Target, a ChrR-like cupin domain-containing protein from Mycobacteriaceae: MAKFVTTQDQRWASAYLAGFNVEECRLWDKGNLFAGIFKLPKGFVFPHHSHRSWVQIFVLDGQIRVDLDGHEPKSISAGGYYFVEPGDPHVETVEEDLTAFVTTAENREALNEAFI

Starting binder, a nanobody: QVQLVESGGGLVQAGGSLRLSCAASGRTSDIIMMGWFRQAPGKERESVAAISVDLDVTHYADSVKGRFTISRDNSKNTVYLQMNSLKPEDTAVYYCAAWVRDYRRKYKIFSYWGQGTQVTVSS

Modelled complex:
Amino acid sequence: MAKFVTTQDQRWASAYLAGFNVEECRLWDKGNLFAGIFKLPKGFVFPHHSHRSWVQIFVLDGQIRVDLDGHEPKSISAGGYYFVEPGDPHVETVEEDLTAFVTTAENREALNEAFI
Amino acid sequence: QVQLVESGGGLVQAGGSLRLSCAASGRTSDIIMMGWFRQAPGKERESVAAISVDLDVTHYADSVKGRFTISRDNSKNTVYLQMNSLKPEDTAVYYCAAWVRDYRRKYKIFSYWGQGTQVTVSS
Repeated sequence: MAKFVTTQDQRWASAYLAGFNVEECRLWDKGNLFAGIFKLPKGFVFPHHSHRSWVQIFVLDGQIRVDLDGHEPKSISAGGYYFVEPGDPHVETVEEDLTAFVTTAENREALNEAFI
Repeated sequence: QVQLVESGGGLVQAGGSLRLSCAASGRTSDIIMMGWFRQAPGKERESVAAISVDLDVTHYADSVKGRFTISRDNSKNTVYLQMNSLKPEDTAVYYCAAWVRDYRRKYKIFSYWGQGTQVTVSS
């Protein structure tokens, strides 16, 4: 069954991520898939962590630095994308106020960080 | 190899202040981030504050913003957590963590954790 979410239909709420409250707009959370939009302020930091499922991140606005194990650090700006596998350790630092579209398998809780 | 030693915990009345210290020793030159976490009895460990060393950026949990300040002394490889206006809900074991990127091992990131220091805030 089709679902439409225009910008006027977006519901923004405080949500818990990495021990912090962030702005979250949930788009989809069923059928073993979560999709949402997150807003993170400049200076927001995700200490070294992994997730239990894959995570895809598409940057809609702003910039985020990603330090993924085994790779040179990358800064990803609007239009950019990165992907982490289950258990891939990484560190993230928000360099400019970020709006990101995020998907993961299972459900919203699959985004919860296992700090390492 | 990095070793982390926390100090400065203790018992304090609500509204009081404490300053935690975390001294890093060993191979500290490539630390990319340090942070403070806490764990209260029966609760999951949560992030409190972090500093991205090479970007000189700090971040705080919403519950501590305006009350806690993380800072760093590069000459001593020490990070501090100044905790003001303490509340009973701040009672927890506080852990220091550090993350090192080893360029010689293809940018592998290693994590190091301290043993924790108890902070108890009485009402």

The site combines a largely nonpolar strand surface on the target (F20, F44, V45, P47, V91, T93) with a polar stretch running from R65 and D67 through the loop D69 to P73, with H48 nearby. The nanobody's CDR2 mostly meets the strands, while CDR3 reaches H48 and the polar stretch. Residues are numbered sequentially along each chain, not by an antibody scheme.

All structures and binding outcomes here are computed predictions, and none comes from an experiment. Every mutation is in the binder, and each variant is compared with the incumbent, the best design so far.

What does R101H+I109V do to the starting design? Predicted affinity falls. In CDR3, R101 forms a salt bridge with target D67, while I109 lies against target H48, D67 and D69. Histidine is shorter and mostly uncharged, and valine offers less surface, so either could loosen this region. The variant cannot be placed reliably, leaving its contacts unknown.

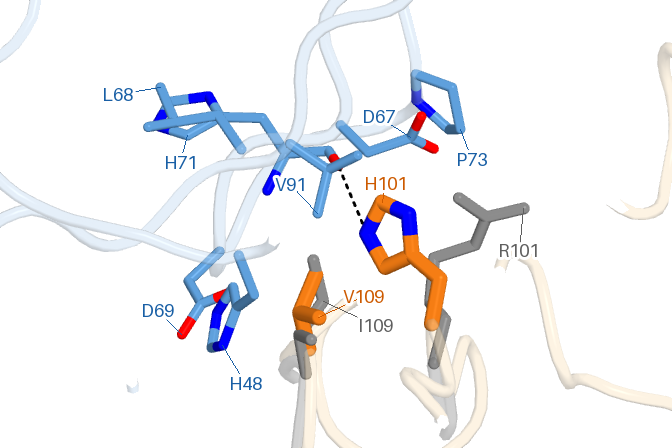
R101H+I109V near target H48, D67 and D69, with old side chains gray, new ones orange and target residues blue. In every panel, a dashed line is a polar contact in that particular model; the text goes by what most predictions agree on, which may be fewer bonds.

How does I32R+I109T compare? It lowers predicted affinity, and no dependable pose emerges. I32 in CDR1 touches target D67, which might seem to invite arginine, but target R65 is also near. Threonine makes position 109 smaller and more polar. The two effects cannot be separated.

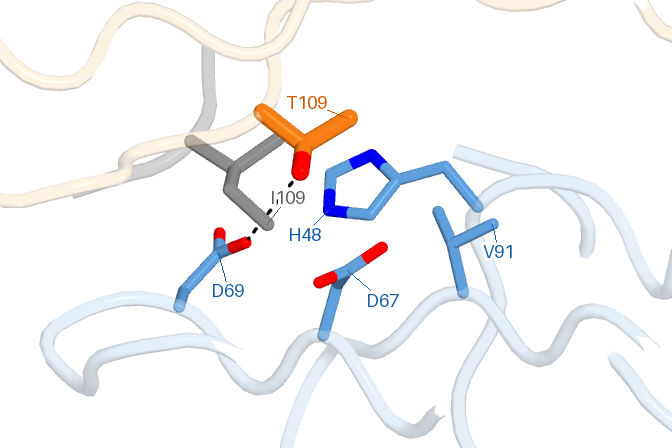
I109T beside target H48, D67, D69 and V91.

What follows from L55Q+T58Y+I109Y? Predicted affinity falls steeply. In CDR2, L55 rests on target T93 and T58 only grazes target G43. Glutamine gives up a nonpolar side chain, and tyrosine may be too bulky between target H48 and D69, but the model is too uncertain to show a cause.

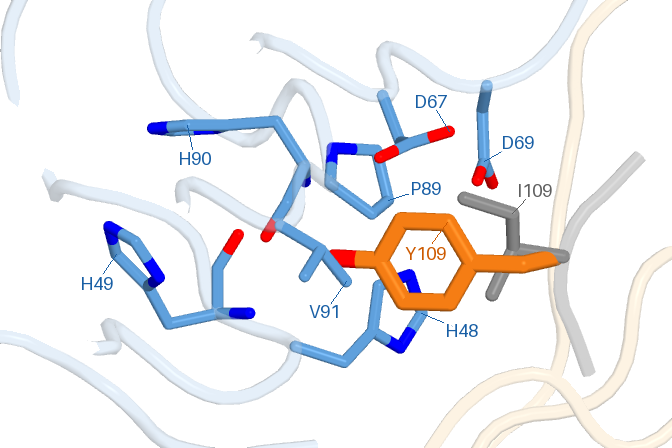
I109Y, laid onto the earlier design's pose, among target H48, D67, D69 and H90.

What happens with M33A+K106Y? Predicted affinity rises, and this variant becomes the incumbent. M33 spans target V45, P47 and V91, whereas alanine reaches only V45. In CDR3, K106 hardly meets the target, but Y106 sits against target G70 and makes a backbone hydrogen bond with it. Binder K108 gains a salt bridge to target D69 and binder S111 a hydrogen bond to target H48, though some nonpolar contacts disappear. CDR3 may be settling more snugly, through either mutation or both.

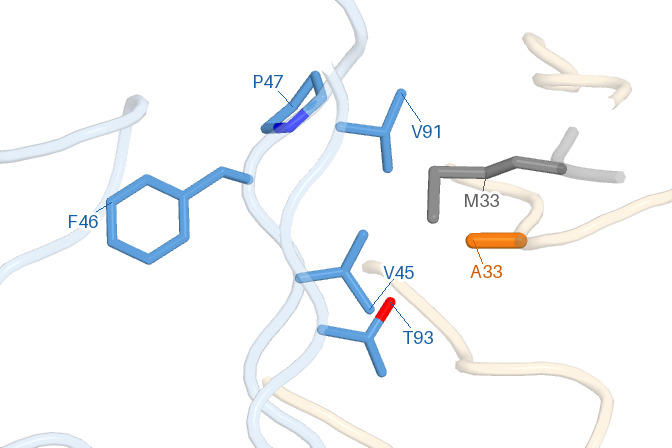
M33A facing target V45, P47 and V91.

Where does V53W+W99F+Y106G lead? To a fall in predicted affinity. Position 53 has no lasting target contact before or after, F99 in CDR3 retains tryptophan's contacts with target P47 and H48, and G106 keeps the backbone bond to target G70. Only the side-chain contact with G70 goes, so the contacts explain little.

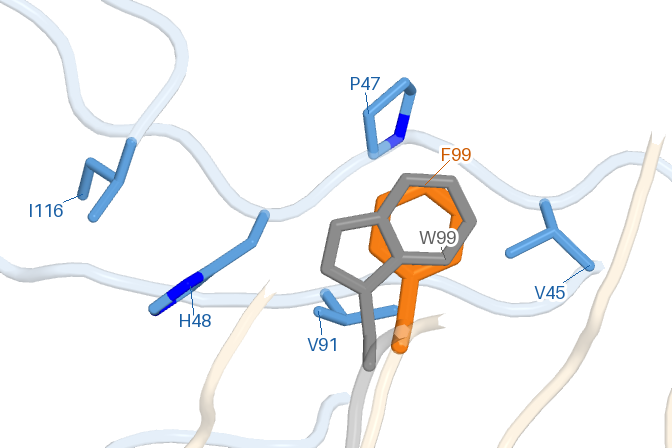
W99F near target V45, P47, H48 and V91.

And W99Y alone? Predicted affinity is essentially unchanged, so W99 stays. Tyrosine still covers target P47 and H48 and also reaches V91, suggesting that another large aromatic ring can serve here.

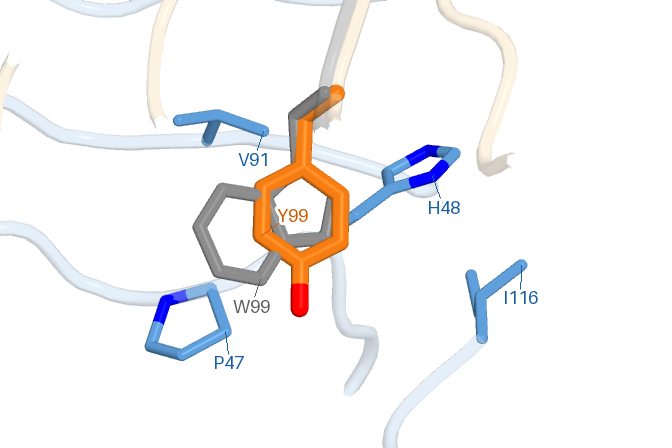
W99Y beside target P47, H48 and V91.

What is the effect of V57I+Y107T+S111R? Predicted affinity drops sharply, and the binder has no trustworthy placement. V57 in CDR2 touches target G43. In CDR3, Y107 lies along target H71, E72 and P73, and S111 hydrogen-bonds to target H48 and the backbone of I116. A long, positive arginine may fit poorly in serine's place, though the other mutations could contribute.

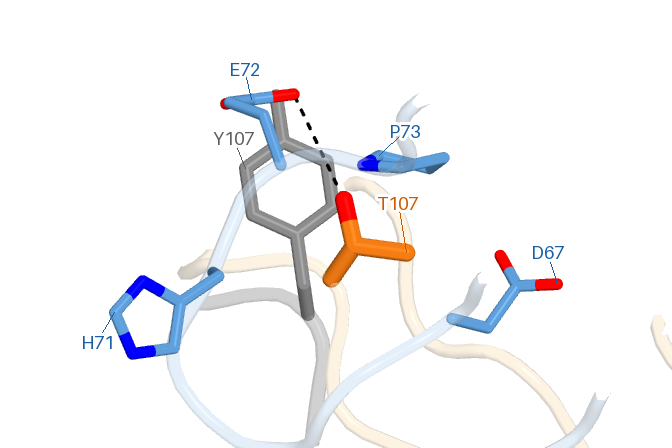
Y107T near target H71, E72 and P73.

How does S52I+D54E fare in CDR2? There is a large fall in predicted affinity, with no reliable pose. S52 only skims target G43, V45 and T93, while D54 forms a salt bridge with target R65. Isoleucine adds bulk, and glutamate keeps the charge but carries it farther out. Either could disturb the loop's fit.

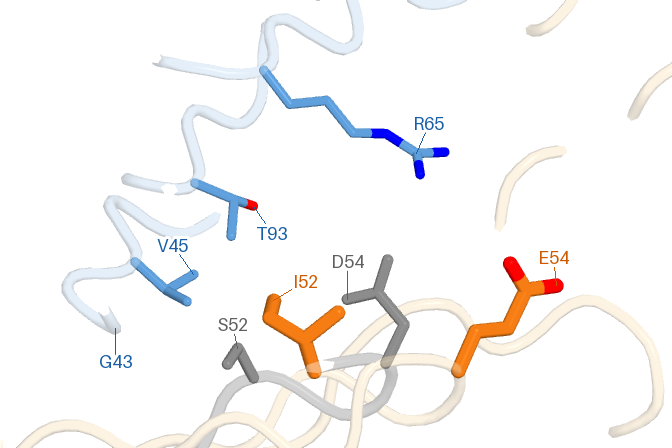
S52I+D54E near target G43, V45, R65 and T93.

What does the single mutation T58A bring? Predicted affinity rises, and A58 is carried forward. Neither threonine nor alanine holds a steady contact with the target. However, the neighbouring binder H59 now touches target V45 and hydrogen-bonds to its backbone, so the benefit is probably indirect, through the way CDR2 sits.

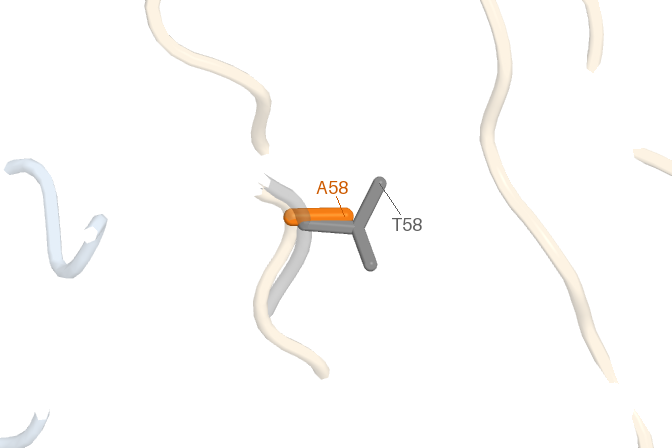
T58A, with no target residue close enough to be drawn.

What comes of I32Q+Y107R? Predicted affinity falls a long way. The variant replaces the isoleucine against target D67 and the ring along target H71 to P73. Arginine might be expected to pair with target E72, but no credible pose supports that, and neither mutation can be singled out.

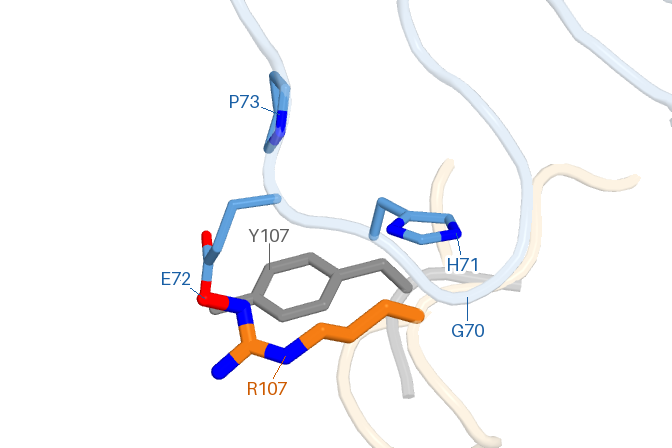
Y107R beside target G70, H71, E72 and P73.

How about V57Y+I109L? Predicted affinity holds about level, and the incumbent remains. Y57 extends beyond target G43 to P41 and K42. L109 keeps the contacts with target H48 and D67 and the backbone bond to D69, and also reaches H90. Meanwhile, the backbone bond to target G70 passes from binder position 106 to 107, and binder W99 loses target V91. Broader contact need not bring a net gain.

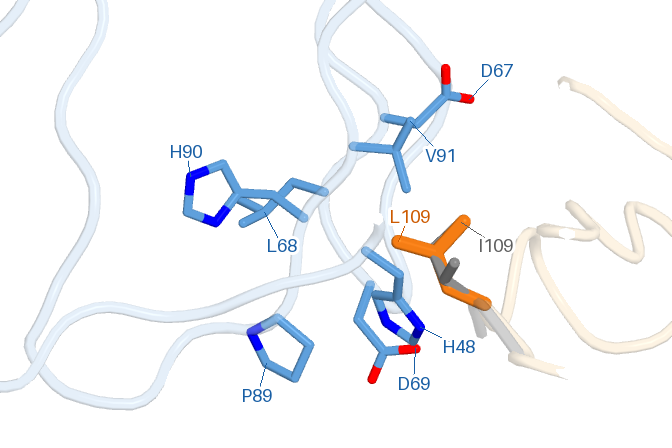
I109L among target H48, D67, D69 and H90.

What results from S52I+Y106G? Predicted affinity rises, making this the new incumbent. I52 fills in against target G43, V45 and T93, a surface suited to a nonpolar side chain that serine scarcely reached. G106 preserves the bond to target G70, which needs only backbone. Binder A50 gains target V45 while binder H59 exchanges it for P41. Both mutations appeared in earlier losing variants, which casts suspicion on their partners there, D54E and V53W+W99F, although the backgrounds differ.

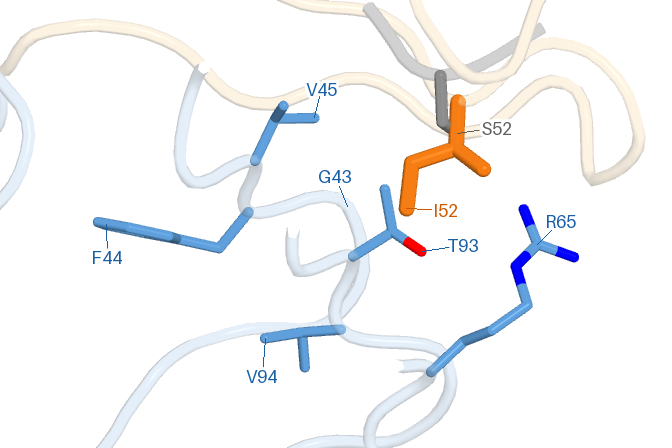
S52I facing target G43, V45 and T93.

What does I52R+Y107L+S111A do? Predicted affinity falls heavily, and the pose becomes uncertain. Arginine brings charge to the patch around target V45, not far from target R65. Leucine replaces the ring along the target loop, and alanine cannot make serine's side-chain hydrogen bonds. Each is a possible cost.

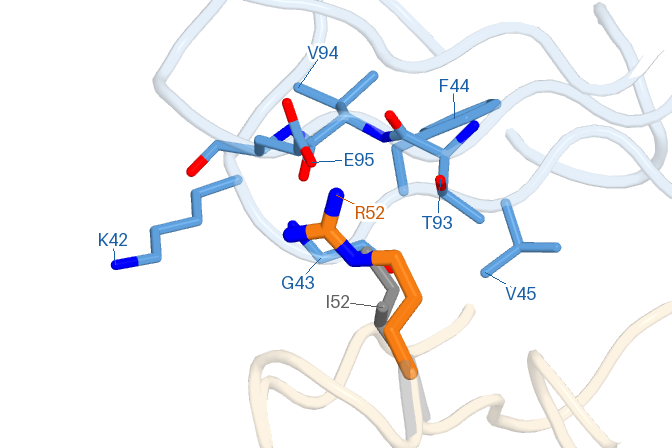
I52R, laid onto the earlier design's pose, near target G43, V45 and T93.

And S111D by itself? Predicted affinity barely moves, so the mutation is not retained. Aspartate keeps a hydrogen bond to target H48 and rests against it, but loses the bond to the backbone of target I116. Binder I109 gains target H90 and V91, while framework F37 loses target P47 and F115. The exchange appears even.

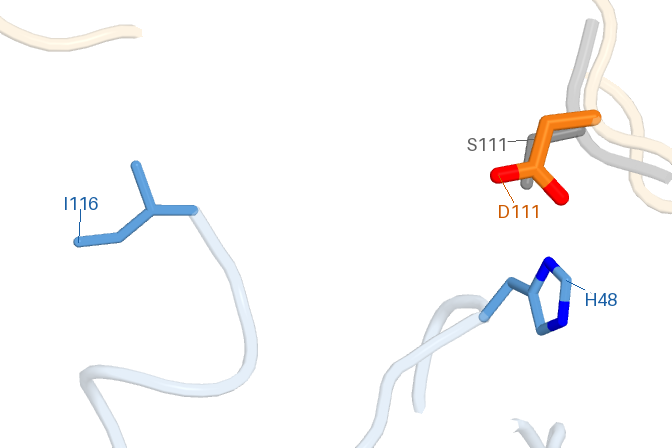
S111D with target H48 and I116.

How does I52E+Y107H+F110Y turn out? Predicted affinity falls markedly. E52 forms a salt bridge with target R65 and still touches T93, but gives up G43 and V45. H107 contacts target G70 to E72, with a backbone bond to G70, but loses P73. Position 110 in CDR3 only brushes target H48 either way. A plausible reading is that the salt bridge cannot repay the lost nonpolar fit.

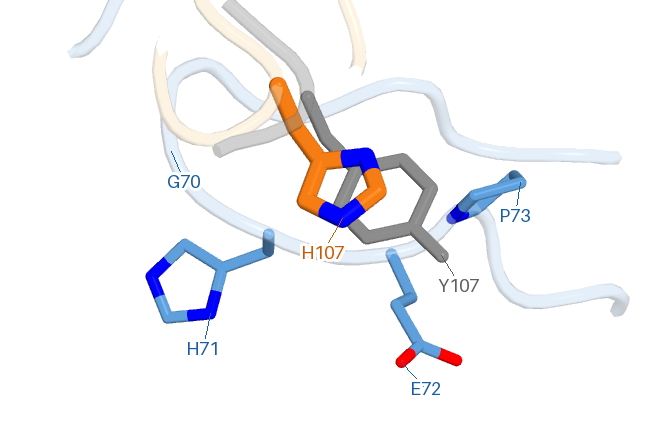
Y107H along target G70, H71, E72 and P73.

What happens with D30N+Y107G+S111D? Predicted affinity rises, and all three mutations enter the incumbent. Position 30 in CDR1 has no steady target contact, and D111 again engages target H48. G107 gives up tyrosine's contacts and makes a backbone bond to target G70. Binder R101 now hydrogen-bonds to the backbone of target L68 and H71 and is no longer close to the like-charged target R65. Since S111D alone was neutral, glycine letting CDR3 settle closer is a reasonable inference, though Y107G is not isolated.

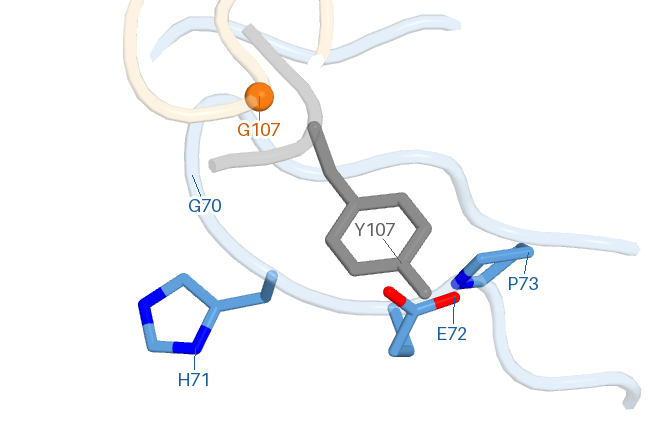
Y107G beside target G70, H71, E72 and P73.

What does I32E+G107R yield? A large fall in predicted affinity, along with a shifted pose. E32 trades contact with target D67 for a salt bridge to target R65. R107 loses the backbone bond to target G70 and only grazes E72. Binder R101 again approaches target R65, and contacts with target G19, G43 and V45 disappear. The new charge pair seems to come at the expense of the wider fit.

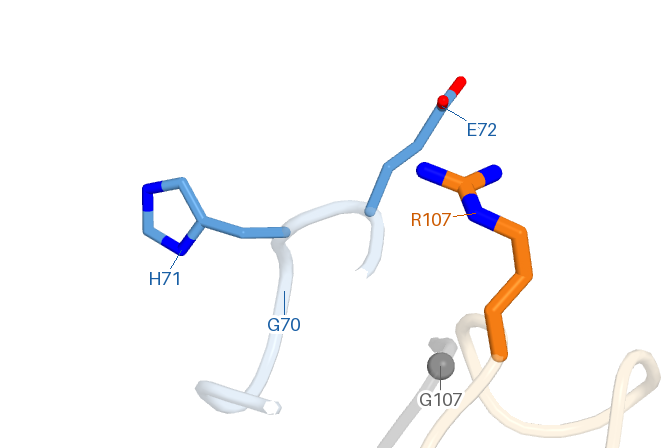
G107R near target G70, H71 and E72.

The best design overall carries D30N+M33A+S52I+T58A+K106G+Y107G+S111D. Its predicted affinity is far above that of the start, and its interface is modelled with confidence.

Its sequence is: QVQLVESGGGLVQAGGSLRLSCAASGRTSNIIAMGWFRQAPGKERESVAAIIVDLDVAHYADSVKGRFTISRDNSKNTVYLQMNSLKPEDTAVYYCAAWVRDYRRGGKIFDYWGQGTQVTVSS

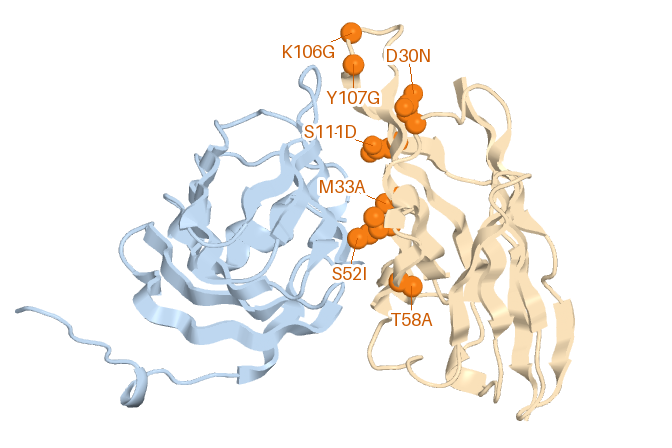
The final complex, with the target pale blue, the binder pale orange and side chains that differ from the start as orange spheres.

On the target's strands, the predictions favor a close, mostly nonpolar fit. Binder I52 covers target G43 and T93, small A33 and A50 meet target V45, and a large aromatic at binder position 99 covers target P47 and H48. Binder H59 and nearby framework residues lie against target F20, and alanine is preferred to threonine at binder position 58.

Along the polar stretch, the predictions favor keeping binder D54 paired with target R65 and binder R101 with target D67. Glycines at binder positions 106 and 107 accompany a close backbone approach to target G70. Binder position 109 suits isoleucine or leucine, with its backbone bonded to target D69, and position 111 suits a short hydrogen-bonding side chain, serine or aspartate, facing target H48.

The predictions disfavor variants with charged or polar replacements for binder I32 and I52, even when these gain a salt bridge, and variants with arginine at 107 or 111 or with valine, threonine or tyrosine at 109. These mutations all came in combinations, so each is a caution rather than an established cause.